Biochemist: A loop isoleucine, hydrophobic beside a charged glutamate, stands out at this site on our target, a tautomerase from Pseudomonadota.

The target reads: MPITLTIPDGLLSPTAQAEAFAALTEAVLEVSGLNGNAFMTSNVVGSINVLPREHVLVAGKPAQAAFVELKLPEIALATPEAKRTFIEKATDVVERAAGGRLQRDHIWSNIVYAPDGAWGIAGRSYDNGDLISAITGSAA

The starting nanobody reads: QLQLVESGGGLVQAGGSMRLSCAASRNVKALYTGWHRQAPGKQRELVAKIILDKISYADSVKGRFTISRDNTKNTVYLQMNSLKVEDTAVYYCAAIDRGGFALYWGQGTQVTVSS

The predicted pose of the binder on its target:
Amino acid sequence: MPITLTIPDGLLSPTAQAEAFAALTEAVLEVSGLNGNAFMTSNVVGSINVLPREHVLVAGKPAQAAFVELKLPEIALATPEAKRTFIEKATDVVERAAGGRLQRDHIWSNIVYAPDGAWGIAGRSYDNGDLISAITGSAA
Amino acid sequence: QLQLVESGGGLVQAGGSMRLSCAASRNVKALYTGWHRQAPGKQRELVAKIILDKISYADSVKGRFTISRDNTKNTVYLQMNSLKVEDTAVYYCAAIDRGGFALYWGQGTQVTVSS
Repeated sequence: MPITLTIPDGLLSPTAQAEAFAALTEAVLEVSGLNGNAFMTSNVVGSINVLPREHVLVAGKPAQAAFVELKLPEIALATPEAKRTFIEKATDVVERAAGGRLQRDHIWSNIVYAPDGAWGIAGRSYDNGDLISAITGSAA
Repeated sequence: QLQLVESGGGLVQAGGSMRLSCAASRNVKALYTGWHRQAPGKQRELVAKIILDKISYADSVKGRFTISRDNTKNTVYLQMNSLKVEDTAVYYCAAIDRGGFALYWGQGTQVTVSS
């Protein structure tokens, strides 16, 4: 479940970046109810994209802003309530990490879904049934 | 915070029929609903499942067992026909809520098939 955190250079220290990403990882697991699940823990992955300040744009102009993107299989966080909870938590994490240097309305958090069968791990395609089996510990 | 309670288990003769029920404590838009069983000294195994309205069965029960769901009663059923001694097990209901991706299990109901 890839998470991307995109920020302009200088907004977060390297330590704050690492702590923010760890908190985003915990938010995915917490909202999913899968804290401590070994398959899920190893599959919440992602990157921190630190861009030149002039390459982070709002309304076509350089600005302090942050972007969080979570990619999910279509079975994950499927209700409006789960989506809202993750978006709120992700926004809170970034706002807190920025320590007053970032307005909350300059934080965008999005969820992007892959359709059935389009989830690849280690060269294997997982359909919805394969993912459920992996999460429940059932044989695929 | 979803609770699942199985019922309908008991003693039945081989060739007989039995219907298990699993009542959910709230209305769920279940992503996964399934029946599993565990015989003494064996690992828990899948019996029947519903994933996004697609139904499937373990080969050992295909044609004899039927899973169904009544969303108005928040209940899933397992109709078991032509029961065999080897169907003897504790039967567990399982569900994954679409919202939280959390796996919930019932406490199980004993099914004993006598010859």

Structural biologist: Every structure and effect here comes from computational prediction, not measurement. Numbering is sequential along each chain, without an antibody scheme.

Biochemist: The starting nanobody has no reliable placement, so no contacts to cite. Is its p.Ile51Thr, p.Phe101Arg mutant predicted to strengthen or weaken binding?

Structural biologist: Predicted to weaken it. Placement stays uncertain, leaving no structural explanation.

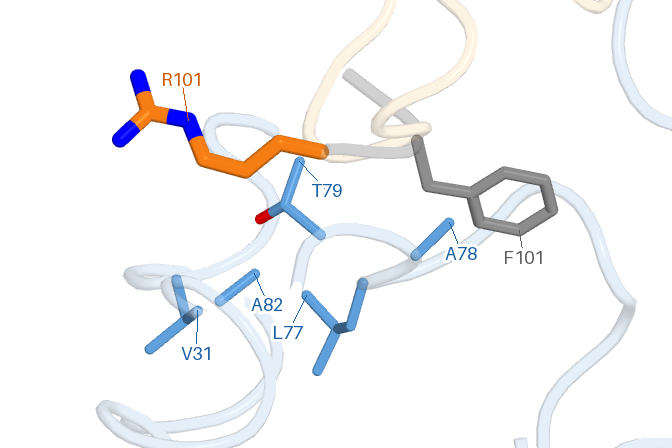
Overlaid on the mutant's pose, p.Phe101Arg (old side chain gray, new orange) appears with target Val31, Leu77, Ala78, Thr79 and Ala82 (blue). These views use one predicted model apiece and draw its polar contacts as dashes; the text goes by what most predictions agree on, which may be fewer bonds.

Biochemist: Is the interaction likely to be reinforced by p.Ile51Thr, p.Arg98Met and p.Gly100Ala?

Structural biologist: No, likely undermined, again without trustworthy contacts. The start remains the incumbent, our best so far.

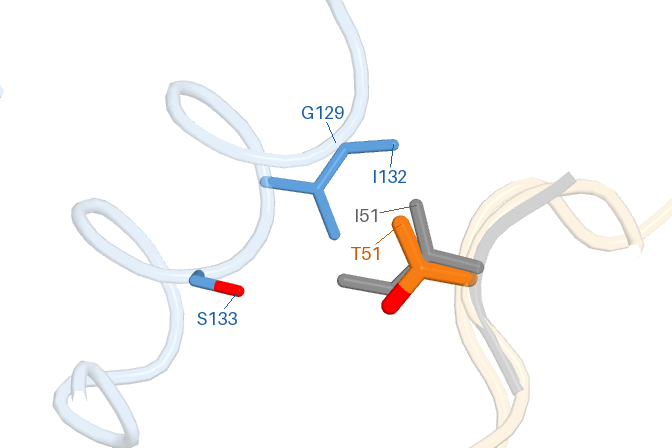
Overlaid on the mutant's pose, p.Ile51Thr with target Gly129, Ile132 and Ser133.

Biochemist: Is predicted binding gained or reduced with p.Gly100Tyr and p.Phe101Met in CDR3?

Structural biologist: Gained, greatly, and both carry forward. Tyr100 rests against target Gly33, while Met101 meets target Leu34 and Ile135 and forms a backbone hydrogen bond with target Ser32. Glycine may leave room for a ring, and flexible methionine may fit better than phenylalanine, but neither mutation is isolated.

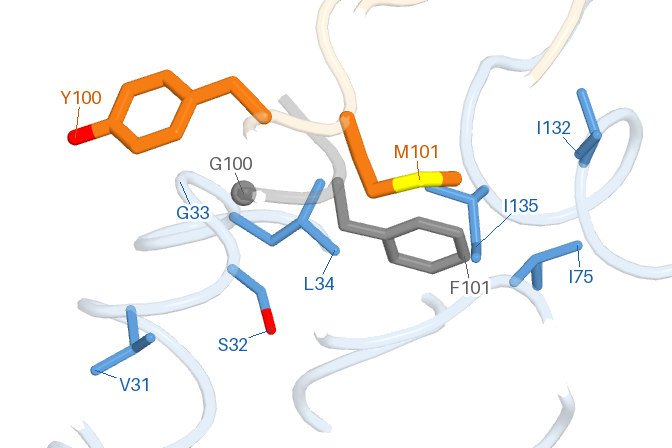
Mutations p.Phe101Met and p.Gly100Tyr with target Ser32, Gly33, Leu34 and Ile135.

Biochemist: Binder Leu31 contacts target Ile75, Tyr32 target Ile132 and Ala140, and Tyr100 target Gly33. What do p.Leu31Phe, p.Tyr32Ile and p.Tyr100Leu do to the complex's modelled strength?

Structural biologist: They weaken it sharply, and the placement becomes unreliable. Losing both tyrosine rings may remove useful packing.

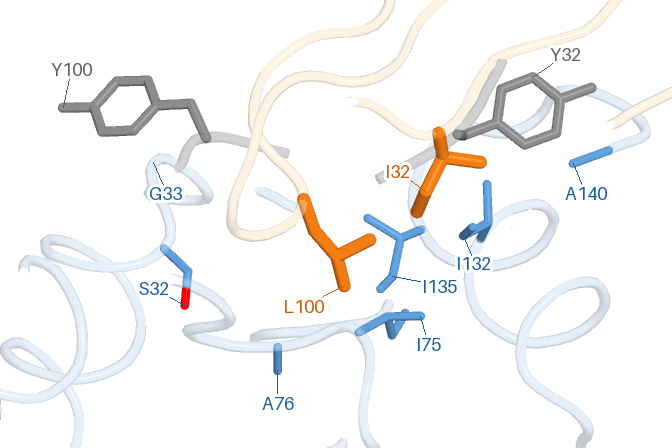
On the incumbent's pose, p.Tyr100Leu and p.Tyr32Ile with target Gly33, Ile132 and Ala140.

Biochemist: Binder Leu31 and Leu52 meet target Ile75 and Glu74 respectively, and Gly99 grazes target Val31 and Thr79. Do p.Leu31Pro, p.Leu52Phe and p.Gly99Leu cost us anything?

Structural biologist: Yes, much predicted binding is lost, with no dependable pose left. Adding proline and removing glycine could distort the loops.

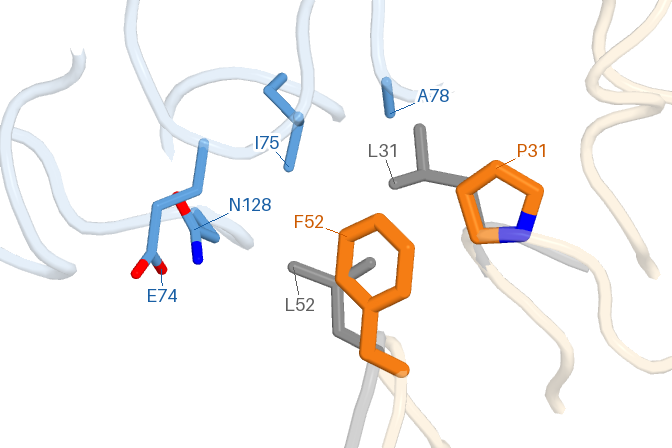
On the incumbent's pose, p.Leu52Phe and p.Leu31Pro with target Glu74, Ile75, Ala78 and Asn128.

Biochemist: Binder Leu52 lies against target Glu74, and Arg98 against target Ala78. Explain whether p.Leu52Arg with p.Arg98Asn gains or loses affinity against the incumbent.

Structural biologist: It loses much of its predicted affinity and cannot be placed reliably. Arginine near glutamate sounds attractive, but leucine's packing may matter more.

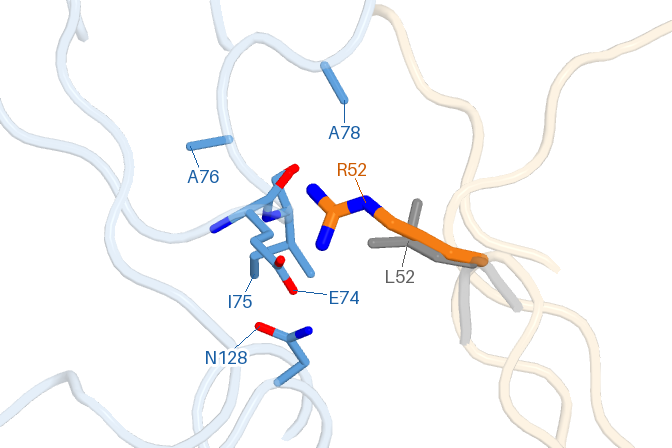
On the incumbent's pose, p.Leu52Arg with target Glu74 and Ile75.

Biochemist: Binder Leu52 meets target Glu74, Ile96 skims target Ile132 and Thr136, and Met101 bonds to target Ser32. Are p.Leu52Phe, p.Ile96Val and p.Met101Phe predicted to strengthen or weaken binding?

Structural biologist: Predicted to weaken it. The nanobody shifts, bringing Phe52 onto target Asn128 and Ile132, and Val96 onto target Ile135. Phe101 packs widely but lacks the backbone bond, suggesting that extra bulk fits poorly.

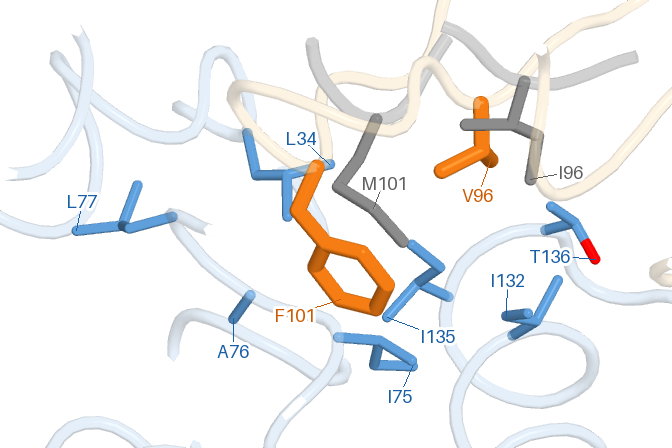
Mutations p.Met101Phe and p.Ile96Val with target Leu34, Ile75, Ile132 and Ile135.

Biochemist: Binder Lys54 forms a salt bridge with target Asp116, while Ile96 and Gly99 make only glancing contacts. Are p.Lys54Pro, p.Ile96Val and p.Gly99Tyr likely to reinforce the interaction?

Structural biologist: No, it is likely undermined severely. Tyr99 reaches target Thr79 and Val96 still touches lightly, but Pro54 has no lasting contact. The lost charge pair probably contributes.

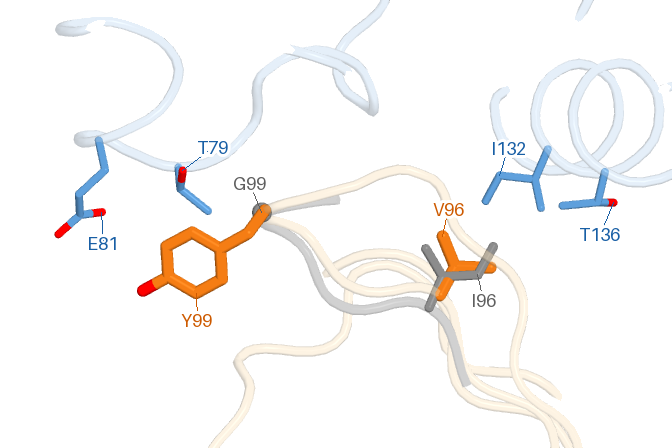
Mutations p.Gly99Tyr and p.Ile96Val with target Thr79, Glu81, Ile132 and Thr136.

Biochemist: Binder Asp53 has no consistent target partner, and Arg98 meets target Ala78. Is binding gained or reduced with p.Asp53Gly and p.Arg98Gly?

Structural biologist: Reduced, in the prediction. Gly53 stays unengaged and Gly98 gains a backbone hydrogen bond with target Ala78, so the contacts don't explain the decline.

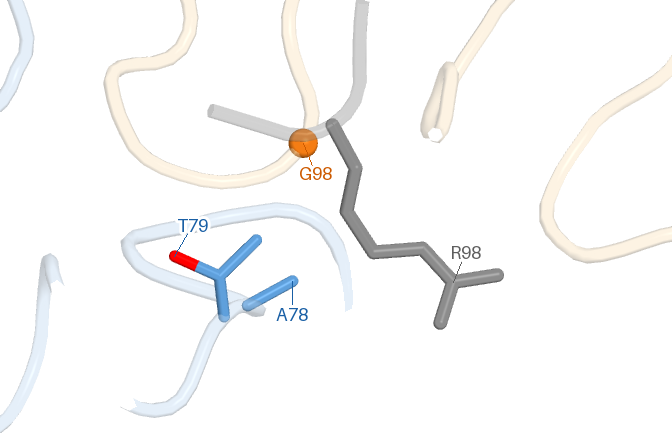
Mutation p.Arg98Gly with target Ala78 and Thr79.

Biochemist: Binder Lys49 hydrogen-bonds to target Ala140's backbone, Gly99 grazes target Val31 and Thr79, and Tyr100 covers target Gly33. What do p.Lys49Ile, p.Gly99Tyr and p.Tyr100Phe do to the complex's computed strength?

Structural biologist: They weaken it. In a shifted pose, Ile49 only brushes target Gly129, Phe100 skims target Gly33, and Tyr99 finds no stable partner. New hydrogen bonds from binder His36 and Arg44 apparently cannot compensate.

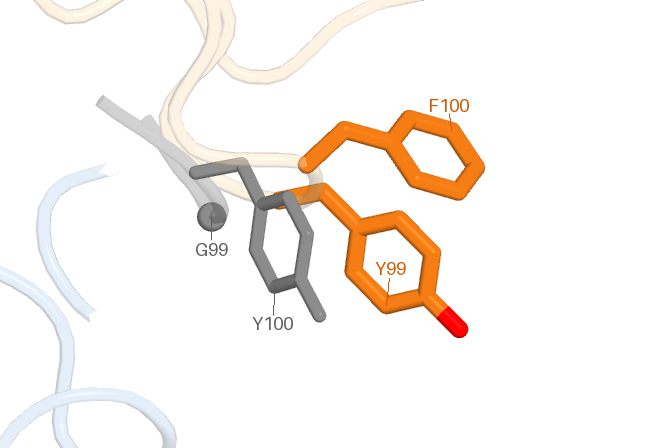
Mutations p.Tyr100Phe and p.Gly99Tyr, overlaid on the mutant's pose.

Biochemist: Binder Leu31 meets target Ile75, Ile51 target Asn128 and Ile132, and Met101 target Ser32, Leu34 and Ile135. Do p.Leu31Ile, p.Ile51Glu and p.Met101Phe cost us anything?

Structural biologist: Yes, predicted binding falls steeply, and no convincing pose remains. Burying a charge against target Ile132 is one plausible cause.

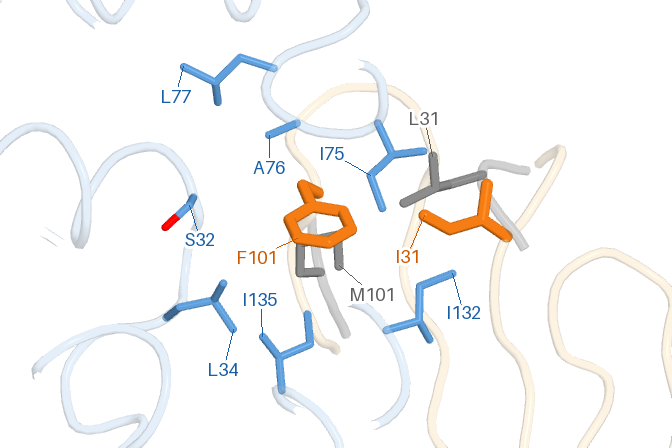
Mutations p.Met101Phe and p.Leu31Ile with target Leu34, Ile75, Ile132 and Ile135.

Biochemist: Binder Asp53 is unengaged, and Ile96 skims target Ile132 and Thr136. Explain whether p.Asp53Gly with p.Ile96Val gains or loses affinity.

Structural biologist: Neither; predicted affinity is roughly conserved, and the incumbent stays. Contacts are unchanged, suggesting both positions are peripheral.

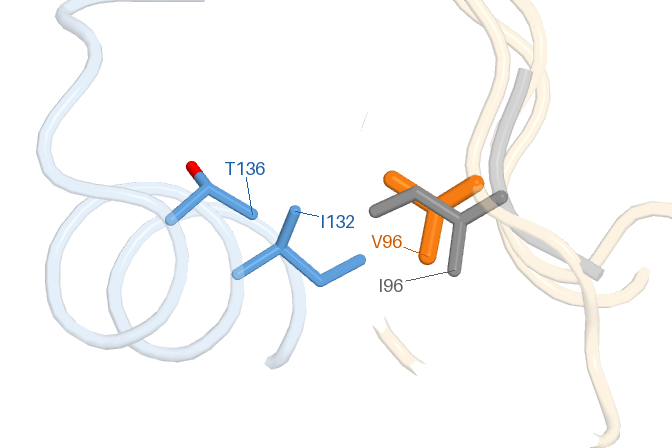
Mutation p.Ile96Val with target Ile132 and Thr136.

Biochemist: Binder Tyr32 contacts target Ile132 and Ala140, Arg98 meets target Ala78, and Gly99 touches lightly nearby. Are p.Tyr32Leu, p.Arg98Thr and p.Gly99Phe predicted to strengthen or weaken binding?

Structural biologist: Predicted to weaken it greatly, leaving the placement uncertain. Losing tyrosine's broad face or crowding the glycine's position could be responsible.

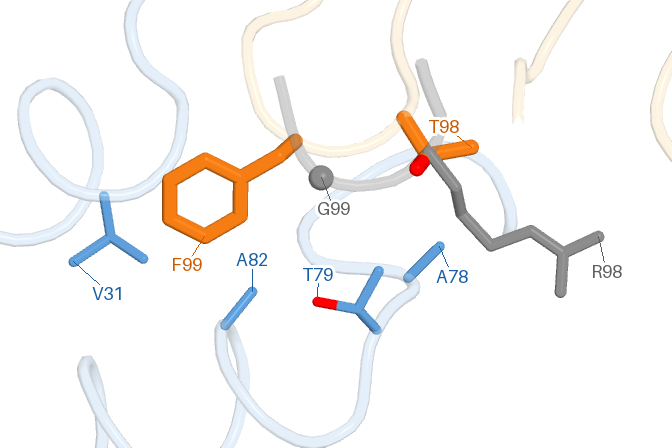
Mutations p.Gly99Phe and p.Arg98Thr with target Val31, Ala78, Thr79 and Ala82.

Biochemist: Binder Val28 has no lasting contact, Leu31 meets target Ile75, and Arg98 target Ala78. Are p.Val28Ile, p.Leu31Ile and p.Arg98Gly likely to reinforce the interaction?

Structural biologist: Yes, it is likely reinforced, and all three join the incumbent. Ile28 stays unengaged, Ile31 spans target Ile75 and Ile132, and Gly98 bonds to target Ala78's backbone, though Met101 loses target Ile135. That bond also appears in a losing mutant, so it seems insufficient alone.

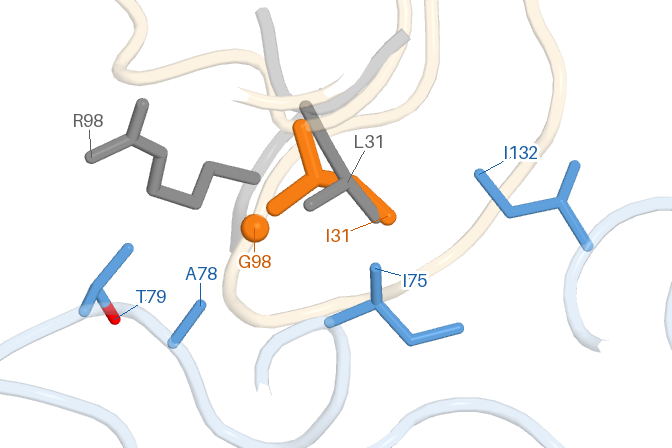
Mutations p.Arg98Gly and p.Leu31Ile with target Ile75, Ala78, Thr79 and Ile132.

Biochemist: Binder Thr33 and Asp97 lack stable target contacts, and Ile96 skims target Ile132 and Thr136. Is expected binding gained or reduced with p.Thr33Met, p.Ile96Val and p.Asp97Glu?

Structural biologist: Gained, so these carry forward too. Their own contacts don't change, but binder Met101 regains target Ile135, hinting at an indirect effect on loop shape.

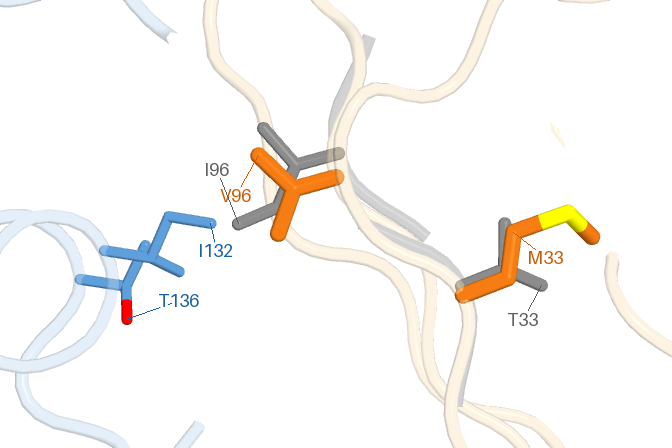
Mutations p.Ile96Val and p.Thr33Met with target Ile132 and Thr136.

Biochemist: Binder Gly99 brushes the surface around target Val31 and Thr79, Tyr100 covers target Gly33, and Met101 engages target Ser32, Leu34, Ile75 and Ile135. What do p.Gly99Tyr, p.Tyr100Asp and p.Met101Thr do to the complex's modelled strength?

Structural biologist: They weaken it drastically. Tyr99 and Asp100 merely graze the target, Thr101 keeps only target Leu34, and the backbone bonds to target Ser32 and Ala78 disappear. The shorter side chains probably leave the patch underfilled.

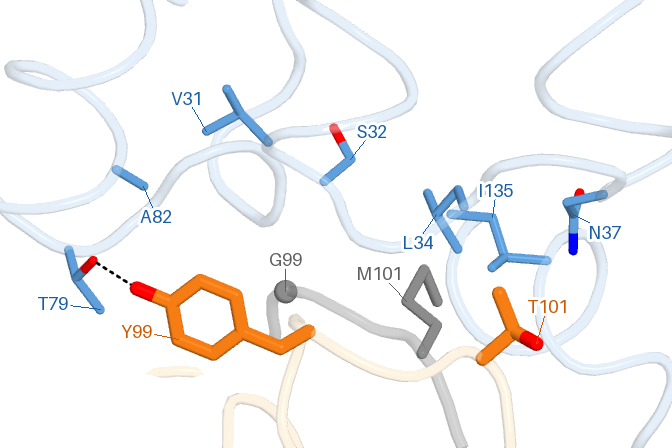
Overlaid on the mutant's pose, p.Met101Thr and p.Gly99Tyr with target Ser32, Leu34, Thr79 and Ile135.

Biochemist: Binder Ile31 spans target Ile75 and Ile132, and Met101 bonds to target Ser32. Do p.Ile31Leu and p.Met101Phe cost us anything?

Structural biologist: Yes, a great deal of predicted binding. Leu31 keeps both partners, while Phe101 adds target Ala76 but loses the bond. Binder Tyr32 and Lys49 also release target Ala140, so the rigid ring may disturb the fit.

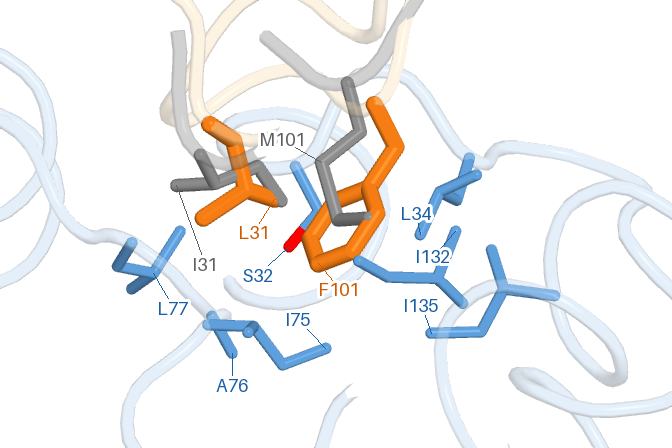
Mutations p.Met101Phe and p.Ile31Leu with target Ser32, Ile75, Ala76 and Ile132.

Biochemist: Binder Ile31 and Met101 start from those same contacts, with Tyr100 on target Gly33. Explain whether the p.Ile31Val, p.Tyr100Ser, p.Met101Phe mutant gains or loses affinity.

Structural biologist: It loses predicted affinity heavily. Val31 misses target Ile132, Ser100 only brushes the loop around target Gly33, and Phe101 again lacks the backbone bond. These losses probably add up.

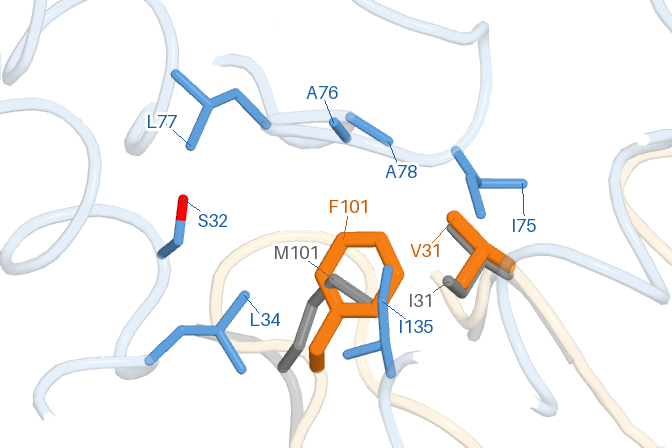
Mutations p.Met101Phe and p.Ile31Val with target Ser32, Leu34, Ile75 and Ile135.

Biochemist: Which design is best overall?

Structural biologist: The incumbent carrying p.Val28Ile, p.Leu31Ile, p.Thr33Met, p.Ile96Val, p.Asp97Glu, p.Arg98Gly, p.Gly100Tyr and p.Phe101Met. Its interface is confidently modelled, and its predicted binding far exceeds the start's.

It reads: QLQLVESGGGLVQAGGSMRLSCAASRNIKAIYMGWHRQAPGKQRELVAKIILDKISYADSVKGRFTISRDNTKNTVYLQMNSLKVEDTAVYYCAAVEGGYMALYWGQGTQVTVSS

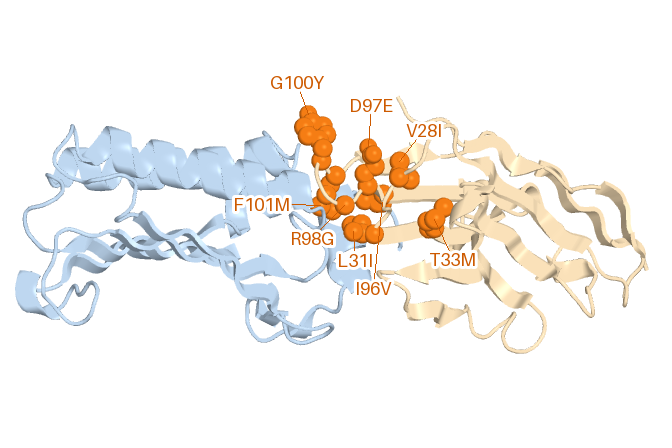
The whole final complex, target pale blue and binder pale orange, with side chains changed from the start as orange spheres.

Biochemist: So what does this target want from a binder?

Structural biologist: Mutations come in groups, so individual preferences are inferences. The predictions favor hydrophobic cover around target Ile75 and Ile132 from binder Ile31, Tyr32, Ile51 and Leu52, with Leu103 on target Thr136. In CDR3, they favor Tyr100 over target Gly33 and flexible Met101 among target Leu34, Ile75 and Ile135, with backbone bonds from Met101 to target Ser32 and Gly98 to target Ala78. Binder Lys49 and Lys54 add polar anchors at target Ala140 and Asp116.

They disfavor mutants that put bulk at binder position 99, phenylalanine at 101 or charge at 51 or 52, and those that give up the interface tyrosines or lysines.